# Designing an antibody Fv against glucokinase

The target is glucokinase from Burkholderiales, possibly a single domain of it: MSLPPFESPRLLADIGGTYARFTLEMAPGEFLHTRSLKCAEHADFHAAVTAYLSGLTTLALPPIKNAAVAIANPVSGDSVRMTNYHWQFSIEAMRERLGFDHLLVVNDFT

The starting Fv, numbered sequentially along its heavy (H:) and light (L:) chains, is: VH: QVQLQETGGGLVQPGGSMKISCVTSGFTLSDYSMSWVRQSPGKGLEWVAEILKSAPRITTYYAPSVKGRFTVSRDDSQNMVYLQMNNLRAEDTGIYYCAQVDSFTNSMQYWGQGTTVTVSS VL: DIVLTQTPLTLPVSPGQRATISCRASQSIEDLFPDLFNWYQQKPGQPPKLLVHAVSELASGVPARFSGSGSGTDFTLTIHPVEPEDFATYYCQQSDPELSTFGGGTKLEIK

Co-folded model of the target and the binder:
């Protein structure tokens, strides 16, 4: 059997008090292109993700289809609210807006 | 062409106040966070303050050595960034640079030529 | 606060040789922020110029003879081969979320 395909890199995000940190998992356990974007510089989560991906366009990466996001706030159903920046979104709506096949949002304490 | 020009430096007595300015052109100032960095022969480069690009409210950061004495501000419609310096000390003497901060890299990609502030009796 | 200690203070080299400049952080720059480490070049009478960001990524227009590396507390800037225009002072910077700091500088001098 051939190696399991990573059909595309996975976007990983950790949203803290000051920074949204993004990285790509290029293959299982291989993490590259880490960037720390200041949350206060972006209107919402979509803007921050878009800024990260736009900053990497010169790398000619395959399309990003899957993402996992860790946040410090409780996740209740499909709704996410990050009180420090007044960022809020529907997970399903955000997944569609970003063009991802999967968007997982988890609390840091899970 | 990105240009940054600092103005307003000069001689000031200890305990005095001074406001310096950064005139910007060649980019949309509201799209960028801006930083002040000073330089002295004895201390090299020292980060002083940063003011973030637009958000519903203004976010600023200060080095501990200047916090409470210095205020960074911006007027994006006039392409201006300011540094108000109060209760000045001899240790504040140096060349003051403004710099455009790149939000993706958190680095100072364009710098002005600097303006000299001298705090001396 | 994080103190960055650069060594050596002065580095004499001849053109064509390798120069290695070290920057040590007083505490580990957290793994969460590996991209918050930069290098700048400054020539007399000029402002600093960005050389390297995110530890190892060259700024636009910077020649490939420059390279950055490091992690944790230990970071290096390497120039190979040194060219005449590279004689200048080099500063490291950590751009931590709320407090940025610079190293004390390393002056690269002709031997």

All structures and binding outcomes here are computed predictions, and none comes from an assay.

## CDR-H3 and CDR-L1

What happens with F to H at position H:104, where the phenyl ring rests against target R35, Y52, G55 and L56? Computed binding goes down sharply, and the starting Fv remains the working design. The variant has no reliable pose, but a smaller, more polar ring probably suits this largely nonpolar patch poorly.

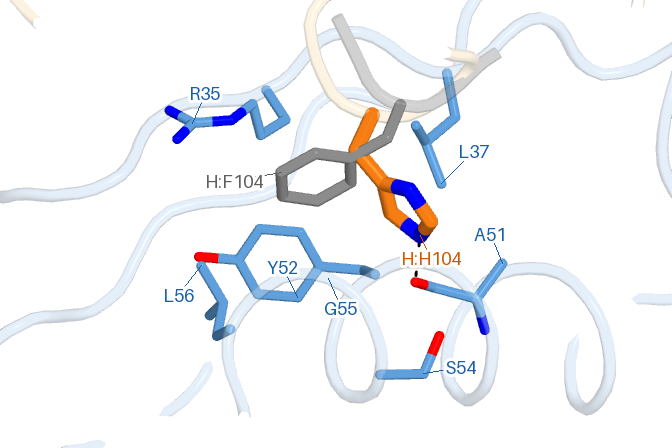
F to H at H:104 near target R35, Y52, G55 and L56, with the old side chain gray, the new one orange and the target's residues blue. In every panel, a dashed line is a polar contact in that particular model; the discussion ignores those that don't recur across predictions.

How about F to A at position H:104, facing the same patch? This too is predicted to be very damaging. The complex again cannot be placed with confidence, and a methyl group presumably leaves most of the ring's space empty.

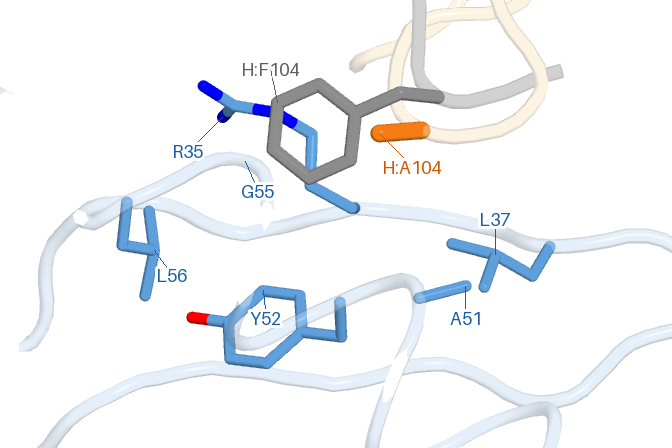
F to A at H:104, with target R35, L37, Y52 and L56.

What follows from F to W at position L:33, which lies against target Y19? The mutation is predicted to be tolerated, without gain, and is not kept. The tryptophan leans on target R21 instead, while H:T59 meets target A40. One contact seems to have been traded for another of similar worth.

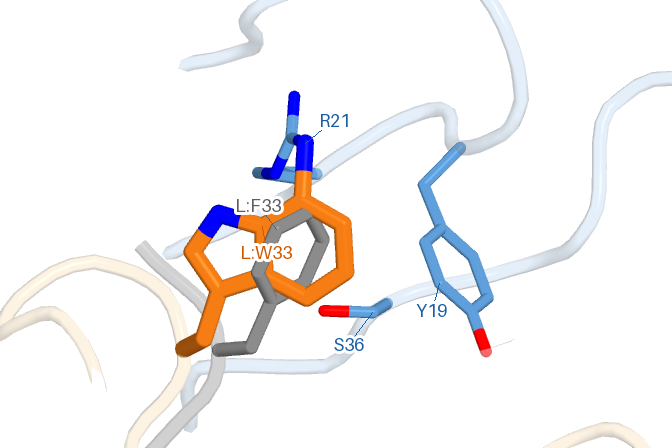
F to W at L:33, with target Y19, R21 and S36.

L:D35 sits against target T34, R35 and S36, hydrogen bonding to S36 through its backbone and side chain. What does D to N at position L:35 do? Computed binding falls steeply, so the aspartate stays. No dependable pose emerges. Since the shape hardly changes, the likely cost is the loss of negative charge near the target's arginines.

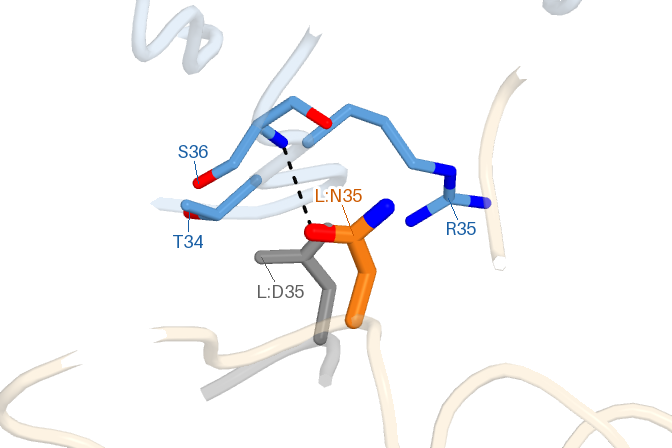
D to N at L:35, with target T34, R35 and S36.

## CDR-L3 and CDR-H2

Does E to N at position L:98 matter, when the glutamate only grazes target T18? Computed binding goes up, and this becomes the working design. The asparagine also just brushes T18, while L:L36 takes over from L:P97 against target Y19. The shorter side chain may let the loops settle differently, though the contacts offer no clear explanation.

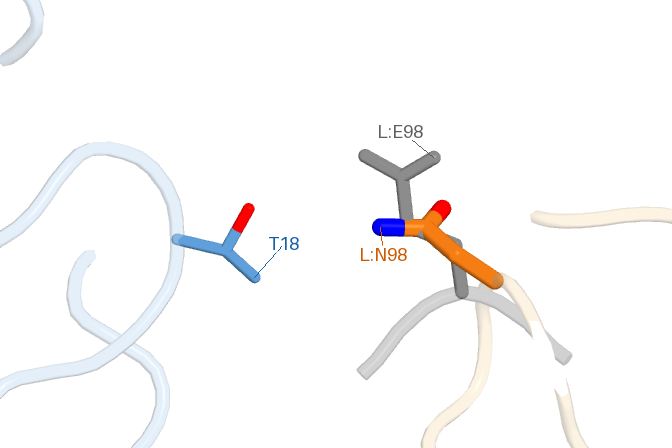
E to N at L:98, with target T18.

What about L to E at position H:52, where leucine rests on target K38 and E41? The prediction is a severe loss of binding, and the mutation is dropped. With no trustworthy pose, we can only infer that a carboxylate sacrifices nonpolar packing and is repelled by target E41 and the neighboring H:E50.

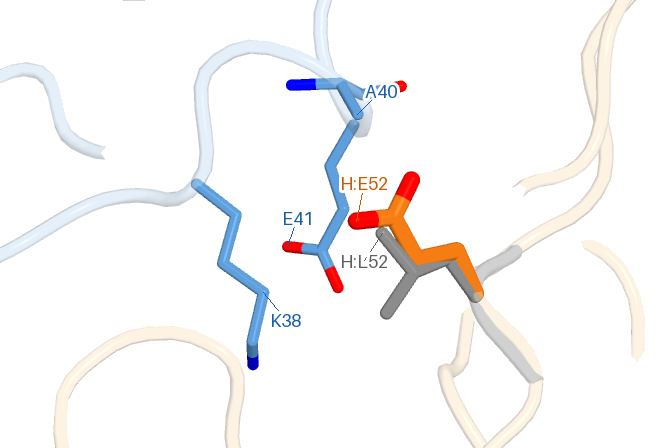
L to E at H:52, laid onto the earlier design's pose, with target K38, A40 and E41.

And N to Q at position L:98, lengthening the side chain that skims target T18? Computed binding goes down, so asparagine stays, even though glutamine forms a hydrogen bond to T18. Both E and Q trail N here, which suggests that length matters more than charge or that bond.

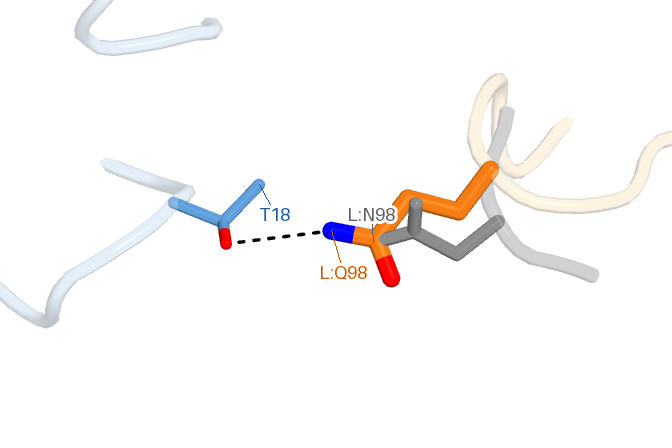
N to Q at L:98, with target T18.

## Around H:104

The next trial combines S to K at position H:33, L to I at H:52, F to Y at H:104 and F to I at L:33. In the working design, H:S33 hydrogen bonds to target E41, H:L52 lies on K38 and E41, H:F104 covers the Y52 patch, and L:F33 touches Y19 and R21. How does the set fare? It is predicted to be highly damaging and is discarded. The pose is uncertain, and with several contacts disturbed together, no single mutation can be blamed.

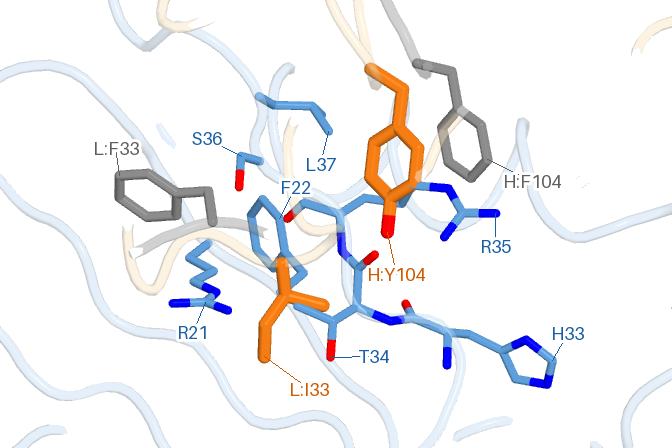
F to Y at H:104 and F to I at L:33, laid onto the earlier design's pose, with target R21, T34, R35, S36 and L37.

What does F to L at position H:104 do against target R35, Y52, G55 and L56? Computed binding drops a long way, and phenylalanine stays. Leucine packs only against target L37. L:P97 regains target Y19, but H:S103 loses its hydrogen bond to target E41. Being hydrophobic is apparently not enough.

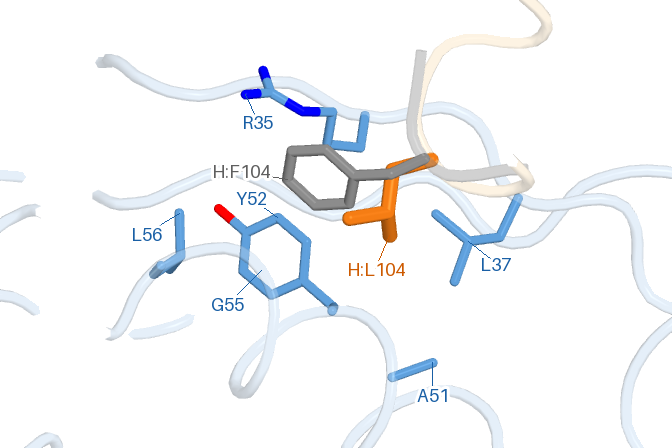
F to L at H:104, with target R35, L37, Y52 and L56.

And F to V at position H:104, on that same surface? Again the predicted damage is large, and the working design stands. Valine touches target R35, L37 and A51 but misses Y52, G55 and L56, with the same changes at L:P97 and H:S103. The patch seems to need the reach and flat, nonpolar face of a phenyl ring.

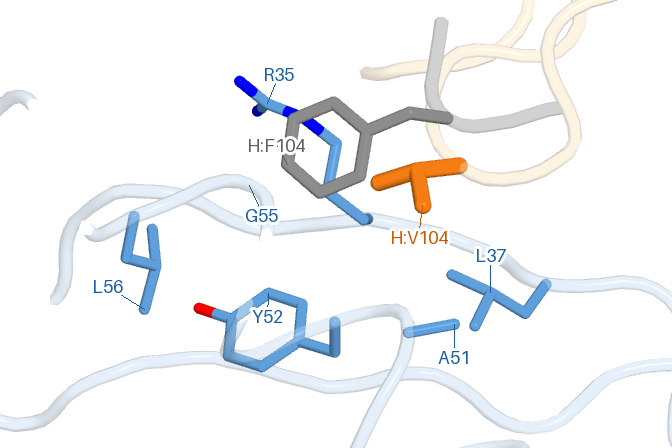
F to V at H:104, with target R35, L37, A51 and Y52.

## The light chain near target Y19

What comes of I to R at position L:29, L to M at L:32, D to E at L:96 and P to D at L:97 together? Beforehand, L:I29 has no lasting target contact, the L:L32 backbone hydrogen bonds to target R21, L:D96 packs against and hydrogen bonds to target Y19, and L:P97 rests on target K38. The combination is predicted to be advantageous, and all of it enters the working design.

L:R29 and L:M32 make no persistent contact, L:E96 grazes Y19, and L:D97 grazes T18 and Y19. Elsewhere, H:N106 loses a hydrogen bond to K38, and L:D35 gains a salt bridge to R21. That bridge may account for the gain, but no individual mutation can take the credit.

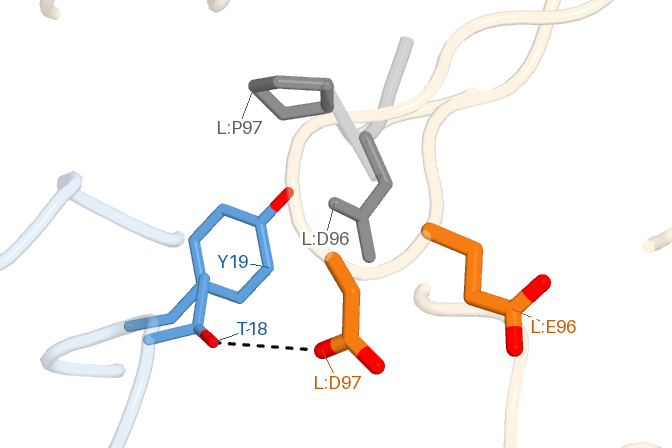
P to D at L:97 and D to E at L:96, with the old binder laid onto the new pose beside target T18 and Y19.

L:S95 hardly reaches target Y19, so what does S to E at position L:95 do? Computed binding rises, and the mutation is carried forward. Glutamate lies against Y19, hydrogen bonds to it and forms a salt bridge with target K38. Its length and charge probably let it serve both neighbors at once.

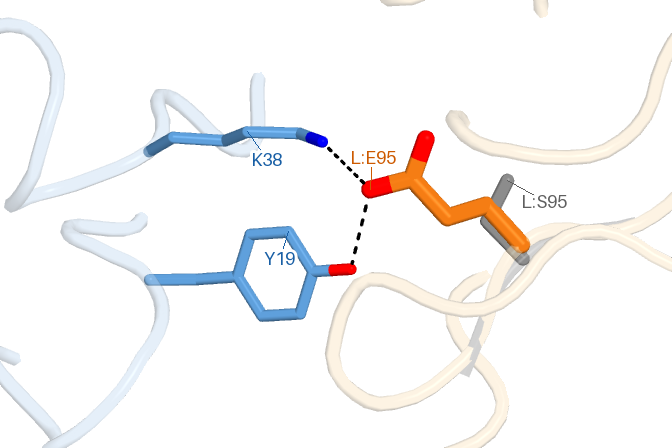
S to E at L:95, with target Y19 and K38.

## The surface from target R21 to E41

What of S to N at position H:103, where serine hydrogen bonds to target E41? Computed binding is essentially unchanged, and serine is retained. Asparagine only brushes target L37 and E41, which suggests that this hydrogen bond is dispensable.

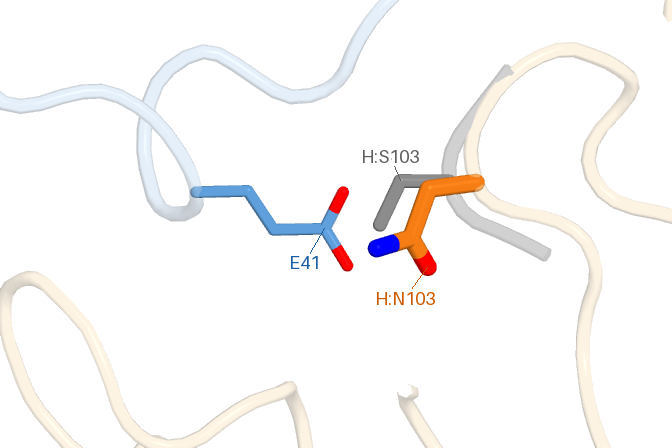
S to N at H:103, with target E41.

Now take K to R at position H:53, F to L at L:33, D to N at L:35 and E to R at L:57. H:K53 lies on target E41 and hydrogen bonds to its backbone, and L:F33 rests on Y19 and R21. L:D35 pairs with R21, touches T34 and R35 and hydrogen bonds to S36, while L:E57 pairs with R35. What is the net effect? Computed binding goes down, and none is kept.

H:R53 holds the old contacts and adds a hydrogen bond to target H42, but L:L33 loses touch with the target. L:N35 still hydrogen bonds to S36 but gives up the R21 salt bridge, and L:R57 puts positive charge beside R35. Poorer charge matching is a plausible cause, although this trial cannot separate the effects.

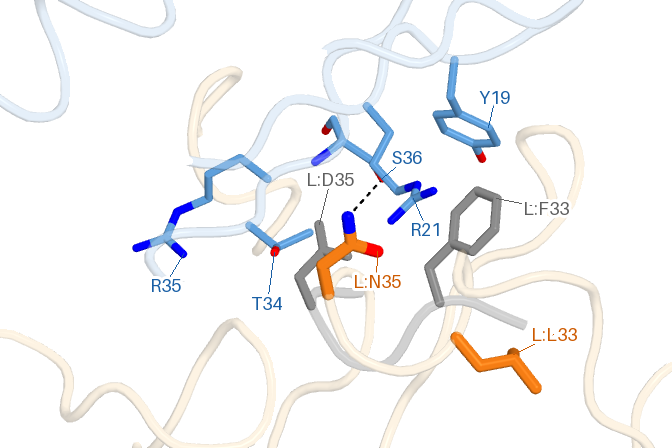
D to N at L:35 and F to L at L:33, with target Y19, R21, R35 and S36.

What happens with L to Y at position H:52, R to H at H:57, N to W at H:106 and F to Q at L:33? H:L52 covers target K38, A40 and E41, and H:R57 skims A40 and H86. H:N106 hydrogen bonds to the target's S36 backbone, and L:F33 rests on Y19 and R21. The set is predicted to be tolerated but no better, so the working design stands.

H:Y52 keeps its packing and adds a hydrogen bond to K38, H:H57 makes no lasting contact, and H:W106 lies on K38 and E41. L:Q33 packs against Y19 and S36 and hydrogen bonds to R21. H:A55 replaces H:P56 against target E41 and H42, and H:T59 meets A40, but H:E50 loses its salt bridge to K38. Gains and losses appear to cancel.

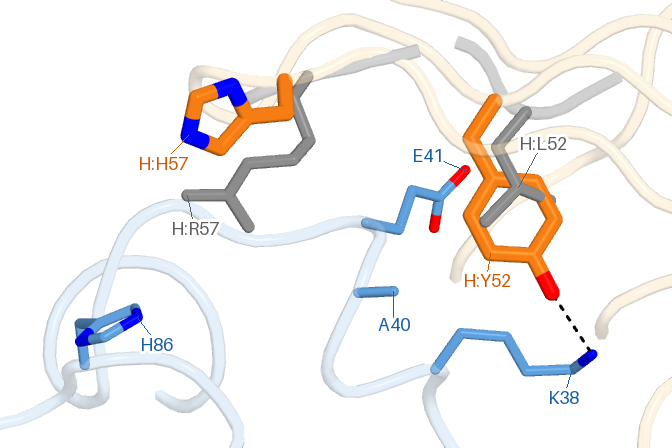
L to Y at H:52 and R to H at H:57, with target K38, A40, E41 and H86.

## The whole interface

The best design carries L:R29, L:M32, L:E95, L:E96, L:D97 and L:N98, with the heavy chain unchanged. Its modelled interface is confident, and its computed binding is far above that of the start.

Its sequence is: VH: QVQLQETGGGLVQPGGSMKISCVTSGFTLSDYSMSWVRQSPGKGLEWVAEILKSAPRITTYYAPSVKGRFTVSRDDSQNMVYLQMNNLRAEDTGIYYCAQVDSFTNSMQYWGQGTTVTVSS VL: DIVLTQTPLTLPVSPGQRATISCRASQSREDMFPDLFNWYQQKPGQPPKLLVHAVSELASGVPARFSGSGSGTDFTLTIHPVEPEDFATYYCQQEEDNLSTFGGGTKLEIK

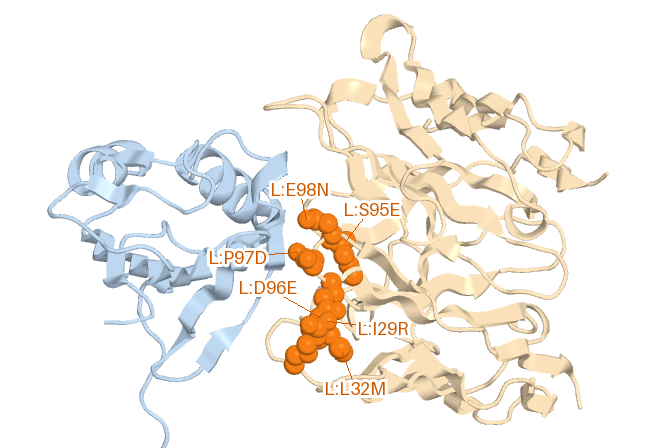
The final complex, with the target pale blue, the binder pale orange and side chains that differ from the start as orange spheres.

What does this target want? The predictions favor phenylalanine at H:104, against target R35, Y52, G55 and L56. They favor acidic side chains facing the target's basic ones: L:D35 at R21, L:E95 at K38 and Y19, and probably L:E57 at R35 and H:E50 at K38, neither of which is tested alone. H:52 appears to suit an uncharged side chain that packs over K38 and E41, and L:98 a short amide. L:33 and H:103 allow some variation.

The predictions argue against smaller or more polar residues at H:104, an acid at H:52, neutralizing L:35 and lengthening L:98. Positive charge beside target R35 is also suspect, and an added hydrogen bond does not by itself mean better computed binding.